The target was an AraC family transcriptional regulator from Burkholderia, or possibly one domain of it: MQLGISRRTVQYAFNDTLNLNPIAYLRAVRLNHVRRELRLGGPVTSAATKWGFWHLSSFAQDYRAMFGELPSATARRYAHREA

The starting design was a minibinder of 64 residues: MISKELREEIKKELKEIFKIERELAEERYKDGDPELRKQMIRIYKAAENPDDETVDNFLKFQKQ

In silico complex, binder last:
């Protein structure tokens, strides 16, 4: 059942003080958690899939836009730290 | 621009919003695909309790 959630919740997020975009927020949350998984040595595809990214080229572009490097670069850097 | 008070206010609002979203997702997907349900609930739980880095990255990415 879809019950008023989208409008009321979005409006709450976009009040005069916050001016939030919930979709962008969810993407940022997911990207940050992917990066956390890569820092623990997790494979890029598994981390992306776990957090709902199923179109890997789009994910990689968003990841680079947010963190300044491709997810593979993060994964490679942190693979040595787990050793 | 991003003061400690503003960050805490944003986190409070996000918690309230995504607590509702999580509860609705739990009901919406309770008989649906178990893997999709786990994924959606995972995402909403993470969104409900953001750390400071997540909030800061979101604000920078969204507003520039």
């Amino acid at each position: 059942m879809q019950l008023g959630i989208s409008r009321r919740t979005v409006q709450y997020a976009f009040n005069d003080t916050l001016n939030l975009n919930p979709i962008a927020y969810l993407r940022a949350v997911r990207l940050n958690h992917v990066r956390r998984e890569l820092r623990l040595g997790g494979p890029v595809t598994s981390a992306a899939t776990k957090w709902g990214f199923w179109h890997l080229s789009s994910f990689a572009q968003d990841y680079r836009a947010m963190f300044g490097e491709l997810p593979s670069a993060t994964a490679r850097r942190y693979a040595h730290r787990e050793a | 621009m991003i003061s400690k008070e503003l960050r805490e206010e944003i986190k409070k609002e996000l918690k309230e919003i995504f607590k509702i979203e999580r509860e609705l997702a739990e009901e919406r997907y309770k008989d649906g695909d178990p893997e999709l349900r786990k994924q959606m609930i995972r995402i909403y739980k993470a969104a409900e309790n953001p750390d400071d880095e997540t909030v800061d990255n979101f604000l920078k990415f969204q507003k520039q």

The site was largely helical. Target residues L18, L20, Y25, L26, V29 and W51 offered a broad nonpolar surface, while R35, R36, R39 and K50 supplied positive charge. All three binder helices lay against it. Structures and changes in binding were computed from modelled interfaces, and none was measured. Each variant was compared with the baseline, the best design up to that point.

## Variant 1: F58Q

Binder F58, in helix 3, rested against target L20, A24, Y25 and A28. With glutamine there, the design was a far poorer predicted binder. Q58 still reached L20 and Y25 but neither alanine, suggesting that a flexible polar amide could not cover this nonpolar patch as the ring had.

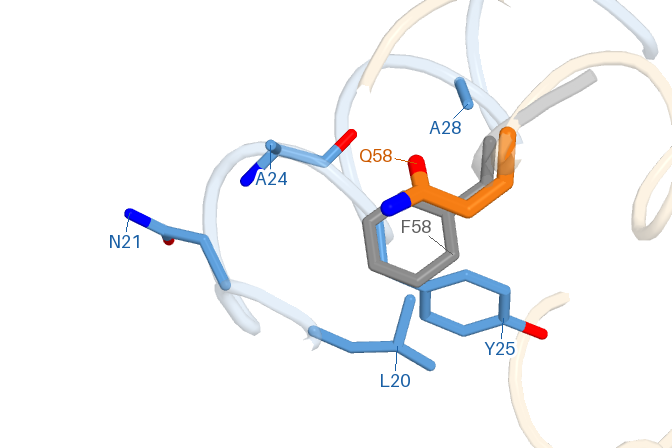
F58Q, with the old side chain in gray, the new one in orange, and target L20, N21, A24, Y25 and A28 in blue. The close-ups each come from a single predicted structure, whose polar contacts are dashed; the text goes by what most predictions agree on, which may be fewer bonds.

## Variant 2: I10L

In helix 1, binder I10 touched target L18. Its replacement by leucine left the design about as likely to bind, by the model. The side chain met target L20 instead, apparently trading one hydrophobic contact for another of similar value.

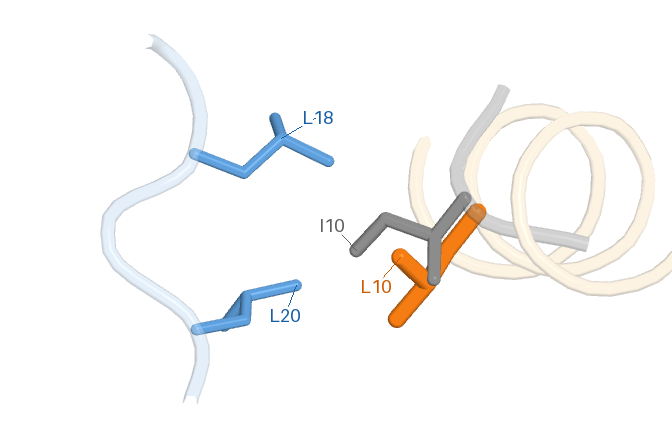
I10L beside target L18 and L20.

## Variant 3: E21K

This mutation reversed the charge of binder E21, a helix 1 residue lying against target I5. The variant was a poorer predicted binder. Lysine found no lasting partner, so it probably fitted this spot less well than the shorter, acidic glutamate.

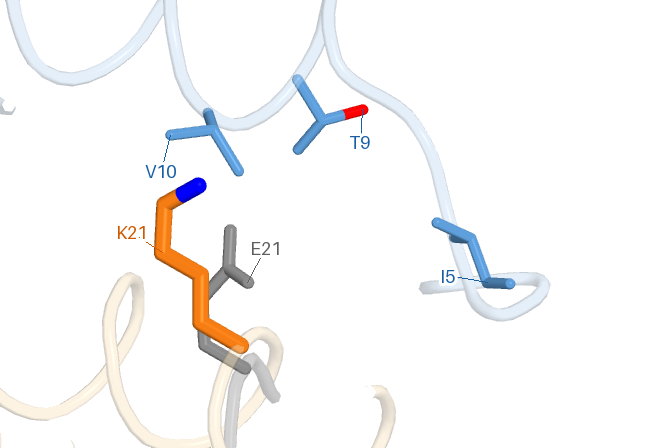
E21K with target I5, T9 and V10.

## Variant 4: F61Y

A hydroxyl was added to binder F61, which sat in helix 3 against target A65 and M66. By the model, the likelihood of binding hardly moved. Tyrosine kept both contacts, and its hydroxyl seemed to bring neither benefit nor cost.

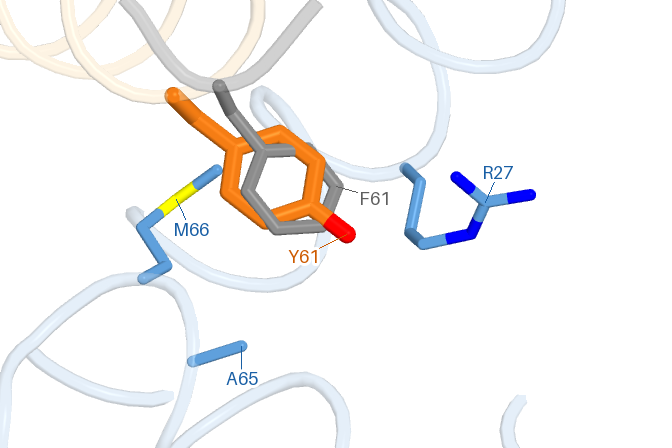
F61Y near target R27, A65 and M66.

## Variant 5: E9K

Binder E9, in helix 1, had no persistent contact with the target. Changing it to lysine gave a better predicted binder, which became the baseline. K9 only grazed target T17, but elsewhere binder E21 gained hydrogen bonds to target S6 and T9, and binder Y29 gained one to the backbone of target Q2. The benefit may have come from a reseating of helix 1, since the lysine's own contact explained little.

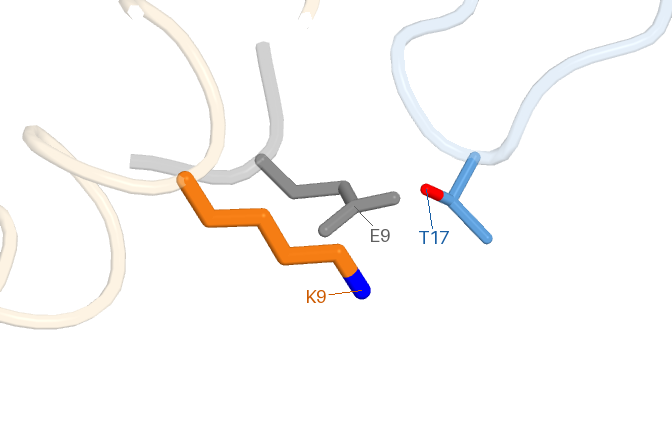
E9K alongside target T17.

## Variant 6: E21Q

Binder E21 now lay against target I5, S6 and T9, forming hydrogen bonds with both hydroxyls and with the S6 backbone. Glutamine, its neutral counterpart, made the design less likely to bind, by the model. Q21 touched only target V10, and binder L14 and I17 lost contacts too. Taken with E21K, this suggested that the carboxylate, a strong hydrogen bond acceptor, helped hold helix 1 in place.

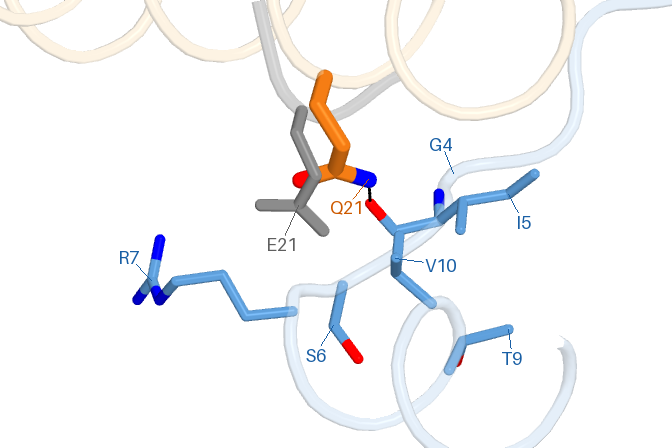
E21Q among target I5, S6, T9 and V10.

## Variant 7: F61W

The larger ring system of tryptophan replaced binder F61 next to target A65 and M66. The result was a comparable predicted binder. W61 retained only M66, implying that extra aromatic bulk offered little here.

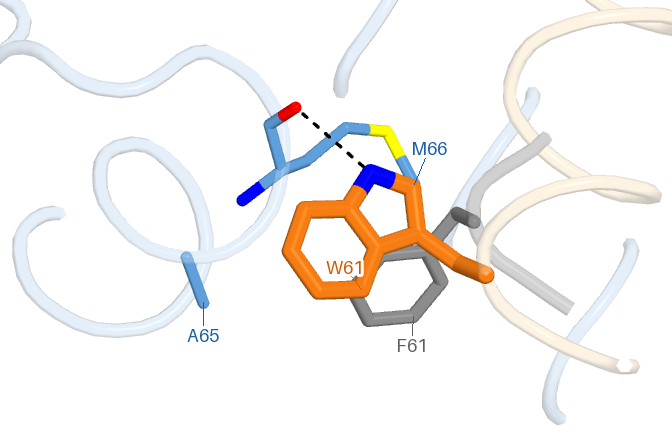
F61W with target A65 and M66.

## Variant 8: T54S

Binder T54, in helix 3, nestled against target V29 and N32, and serine removed its methyl group. The model rated this variant less likely to bind. S54 formed a hydrogen bond with N32 but no longer touched V29, and binder Y29, M40 and Y44 lost contacts with the target's first three residues. The methyl probably filled a small space that helped seat the binder as a whole.

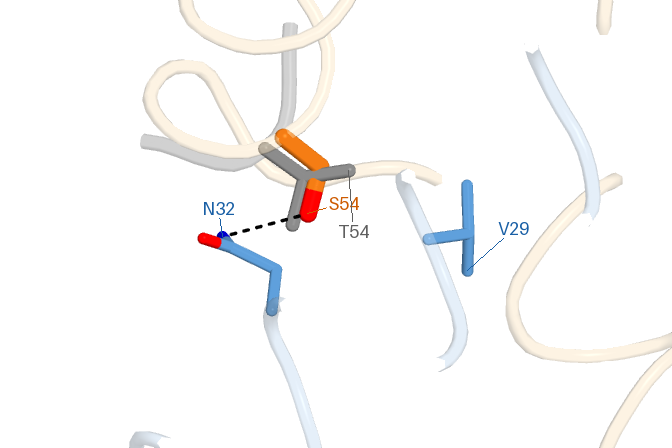
T54S next to target V29 and N32.

## Variant 9: N57L

Binder N57, also in helix 3, touched target N32 and shared a hydrogen bond with it. With leucine, similar in size but nonpolar, the design was more likely to bind, by the model, and N57L joined E9K in the baseline. L57 lay against target N32, M66 and F67. Covering that largely hydrophobic surface plausibly outweighed the lost hydrogen bond, although contacts also shifted elsewhere, notably between helix 1 and target L18 and L20.

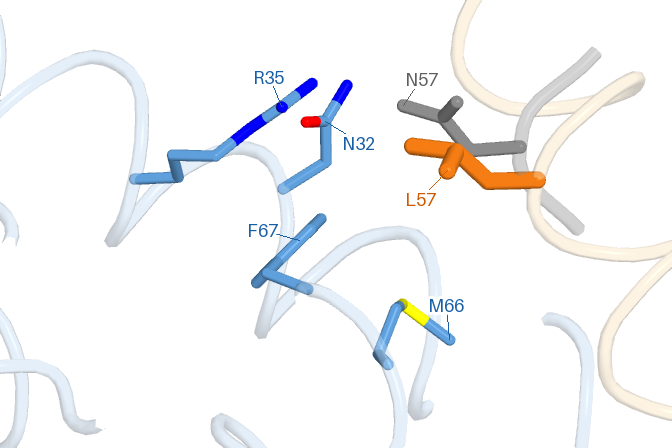
N57L with target N32, R35, M66 and F67.

## Variant 10: E53K

From helix 3, binder E53 made salt bridges with target R35 and R36 and a hydrogen bond with target N32. Lysine at this position produced a poorer predicted binder. Those interactions vanished, and the new positive charge sat near target R35 and R39, most likely turning attraction into repulsion.

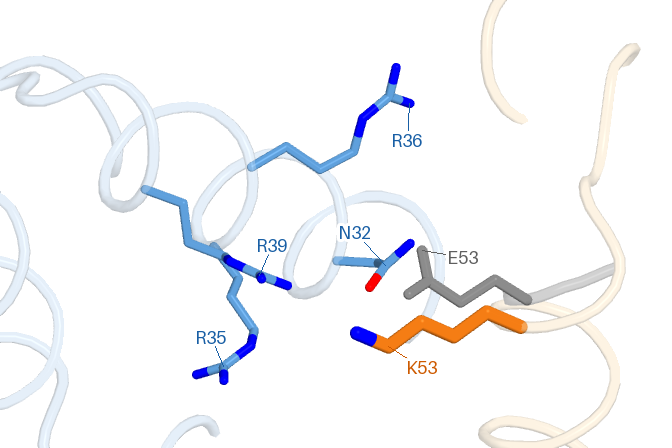
E53K facing target N32, R35, R36 and R39.

## Variant 11: Y29V

Binder Y29, in helix 1, was hydrogen bonded to the backbone of target Q2. Substituting valine yielded neither a better nor a poorer predicted binder. V29 gave up that bond and leaned on target M1, so either the bond was worth little or the new contacts made up for it.

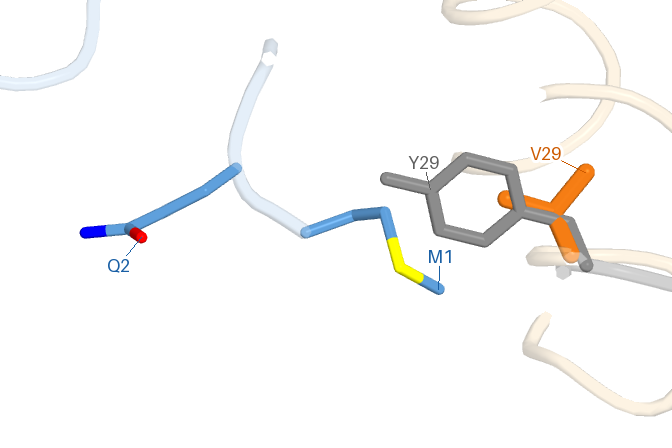
Y29V near target M1 and Q2.

## Variant 12: E16Q

Glutamine neutralized binder E16, a helix 1 residue without a regular partner on the target. Binding was about as likely as before, by the model. Q16 gained a hydrogen bond to target Y12, which perhaps did little more than replace bonds to water.

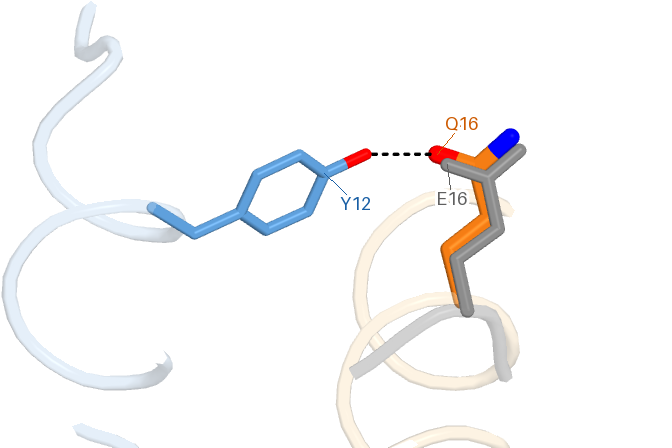
E16Q beside target Y12.

## Variant 13: L57Y

Binder L57, in contact with target N32, M66 and F67, was enlarged to tyrosine. As a predicted binder, the variant was level with the baseline. The ring kept M66 and F67 while losing N32, which pointed to the two hydrophobic residues as the partners that mattered.

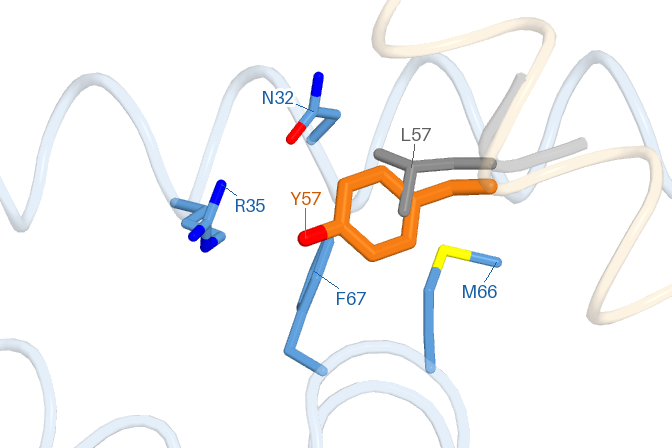
L57Y with target N32, R35, M66 and F67.

## Variant 14: D51W

Binder D51, in the loop before helix 3, formed a salt bridge with target R36. Exchanging it for tryptophan made binding less likely, by the model. The indole spread over target N32, H33 and R36, but the charge pair was gone, and helix 1 lost contacts with target L18 and L20. The added surface apparently did not repay those losses.

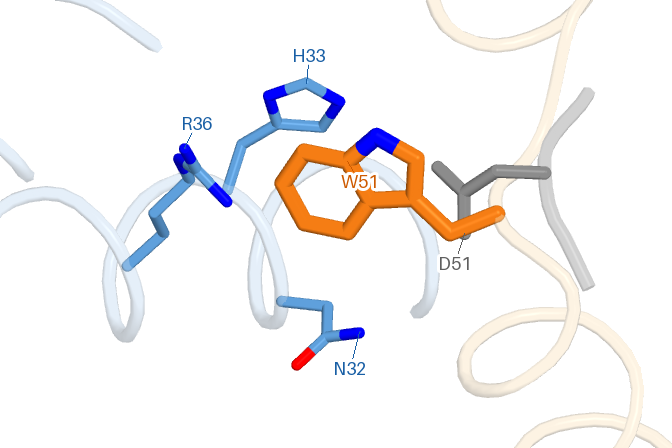
D51W alongside target N32, H33 and R36.

## Variant 15: A46E

In helix 2, binder A46 touched target W51. Glutamate there gave an essentially equivalent predicted binder. E46 stayed against W51 and reached target H33 with a hydrogen bond, a gain possibly offset by the cost of drawing a charged group partly out of water.

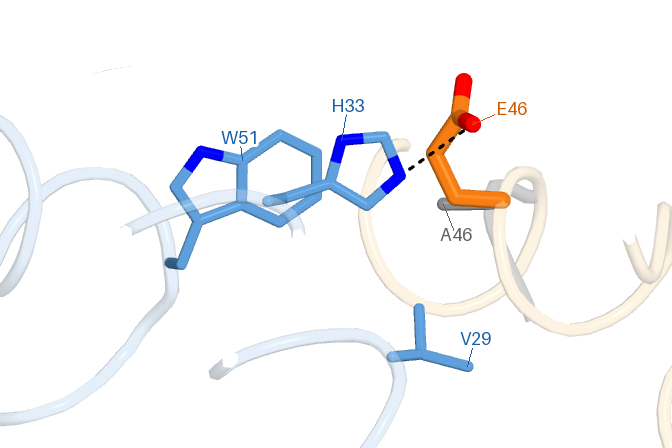
A46E with target V29, H33 and W51.

## Variant 16: D51E

This mutation lengthened binder D51, the salt bridge partner of target R36, by one methylene. The model found the variant about equally likely to bind. The bridge survived, although binder T54 lost its hydrogen bond to target N32. Set beside D51W, the result suggested that charge mattered more here than exact reach.

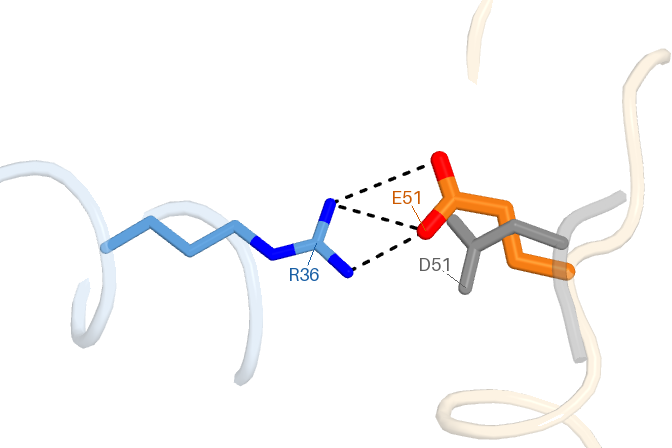
D51E next to target R36.

## Variant 17: F61K

Lysine took the place of the binder's F61 ring against target A65 and M66. The design remained a similar predicted binder. K61 exchanged those nonpolar contacts for a hydrogen bond to the A65 backbone. Since tyrosine and tryptophan had also been tolerated, the position probably lay at a forgiving edge of the interface.

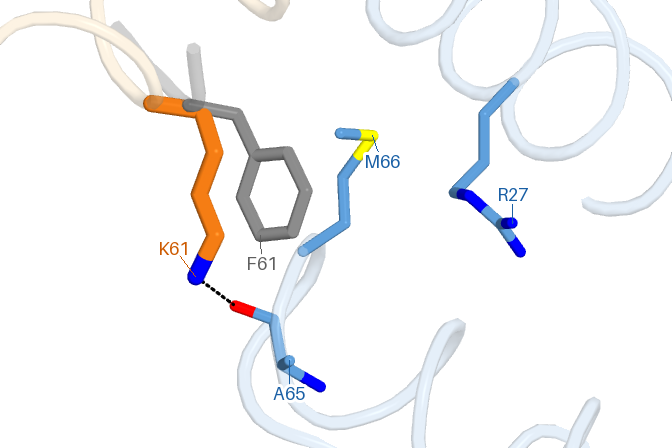
F61K near target R27, A65 and M66.

## Variant 18: I20K

Binder I20, in helix 1, made no sustained contact with the target. With lysine instead, the design was no more or less likely to bind, by the model. K20 found no partner either, presumably because it faced mostly toward solvent.

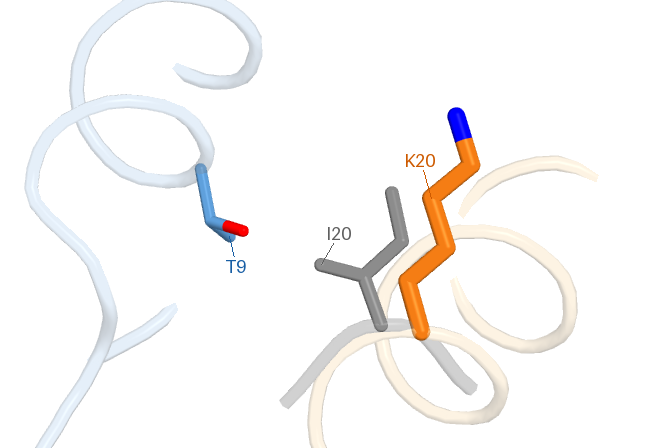
I20K with target T9.

## Variant 19: I20L

The same unengaged binder residue, I20, was changed to its isomer leucine. This variant was about as good a predicted binder as the baseline. The leucine merely brushed target R8 and T9, probably too lightly to matter.

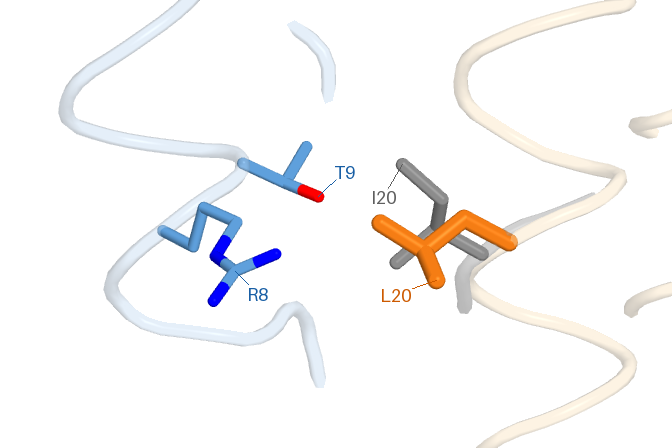
I20L beside target R8 and T9.

## The resulting design

The best design carried E9K and N57L, had a confidently modelled interface, and was a far better predicted binder than the start: MISKELREKIKKELKEIFKIERELAEERYKDGDPELRKQMIRIYKAAENPDDETVDLFLKFQKQ

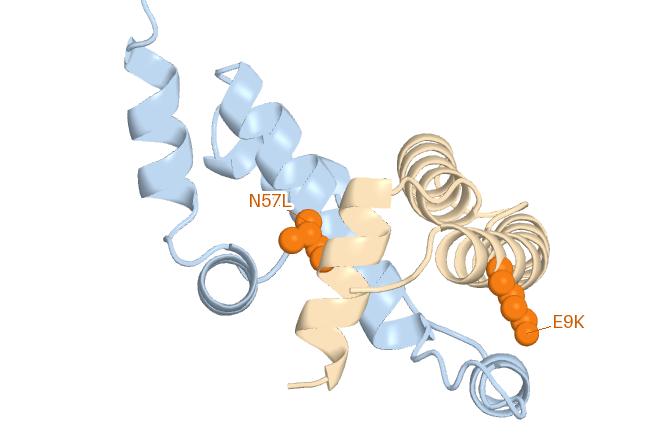
The whole final complex, with the target in pale blue, the binder in pale orange, and the E9K and N57L side chains as orange spheres.

## What the target wanted

The predictions favored a hydrophobic center. Binder F58 covered the patch around target L20, A24 and Y25, and replacing its ring with a polar amide caused the largest setback. Threonine was preferred to serine at binder position 54, against target V29, while position 57 suited leucine or tyrosine reaching target M66 and F67. Binder L14, F18 and I43 also lay on the nonpolar surface, though they were never varied.

Around that center, the predictions favored well-placed acids on the binder: glutamate at 21 for target S6 and T9, glutamate at 53 for target R35 and R36, and either aspartate or glutamate at 51 for target R36. Lysine was preferred to glutamate at binder position 9, perhaps for indirect reasons. Binder positions 10, 16, 20, 29, 46 and 61 accepted the mutations tried without clear gain, even when a new hydrogen bond appeared. The changes to avoid, by the model, were removing nonpolar bulk from the center, placing positive charge opposite target R35 and R39, and giving up an engaged carboxylate, even for a larger contact surface.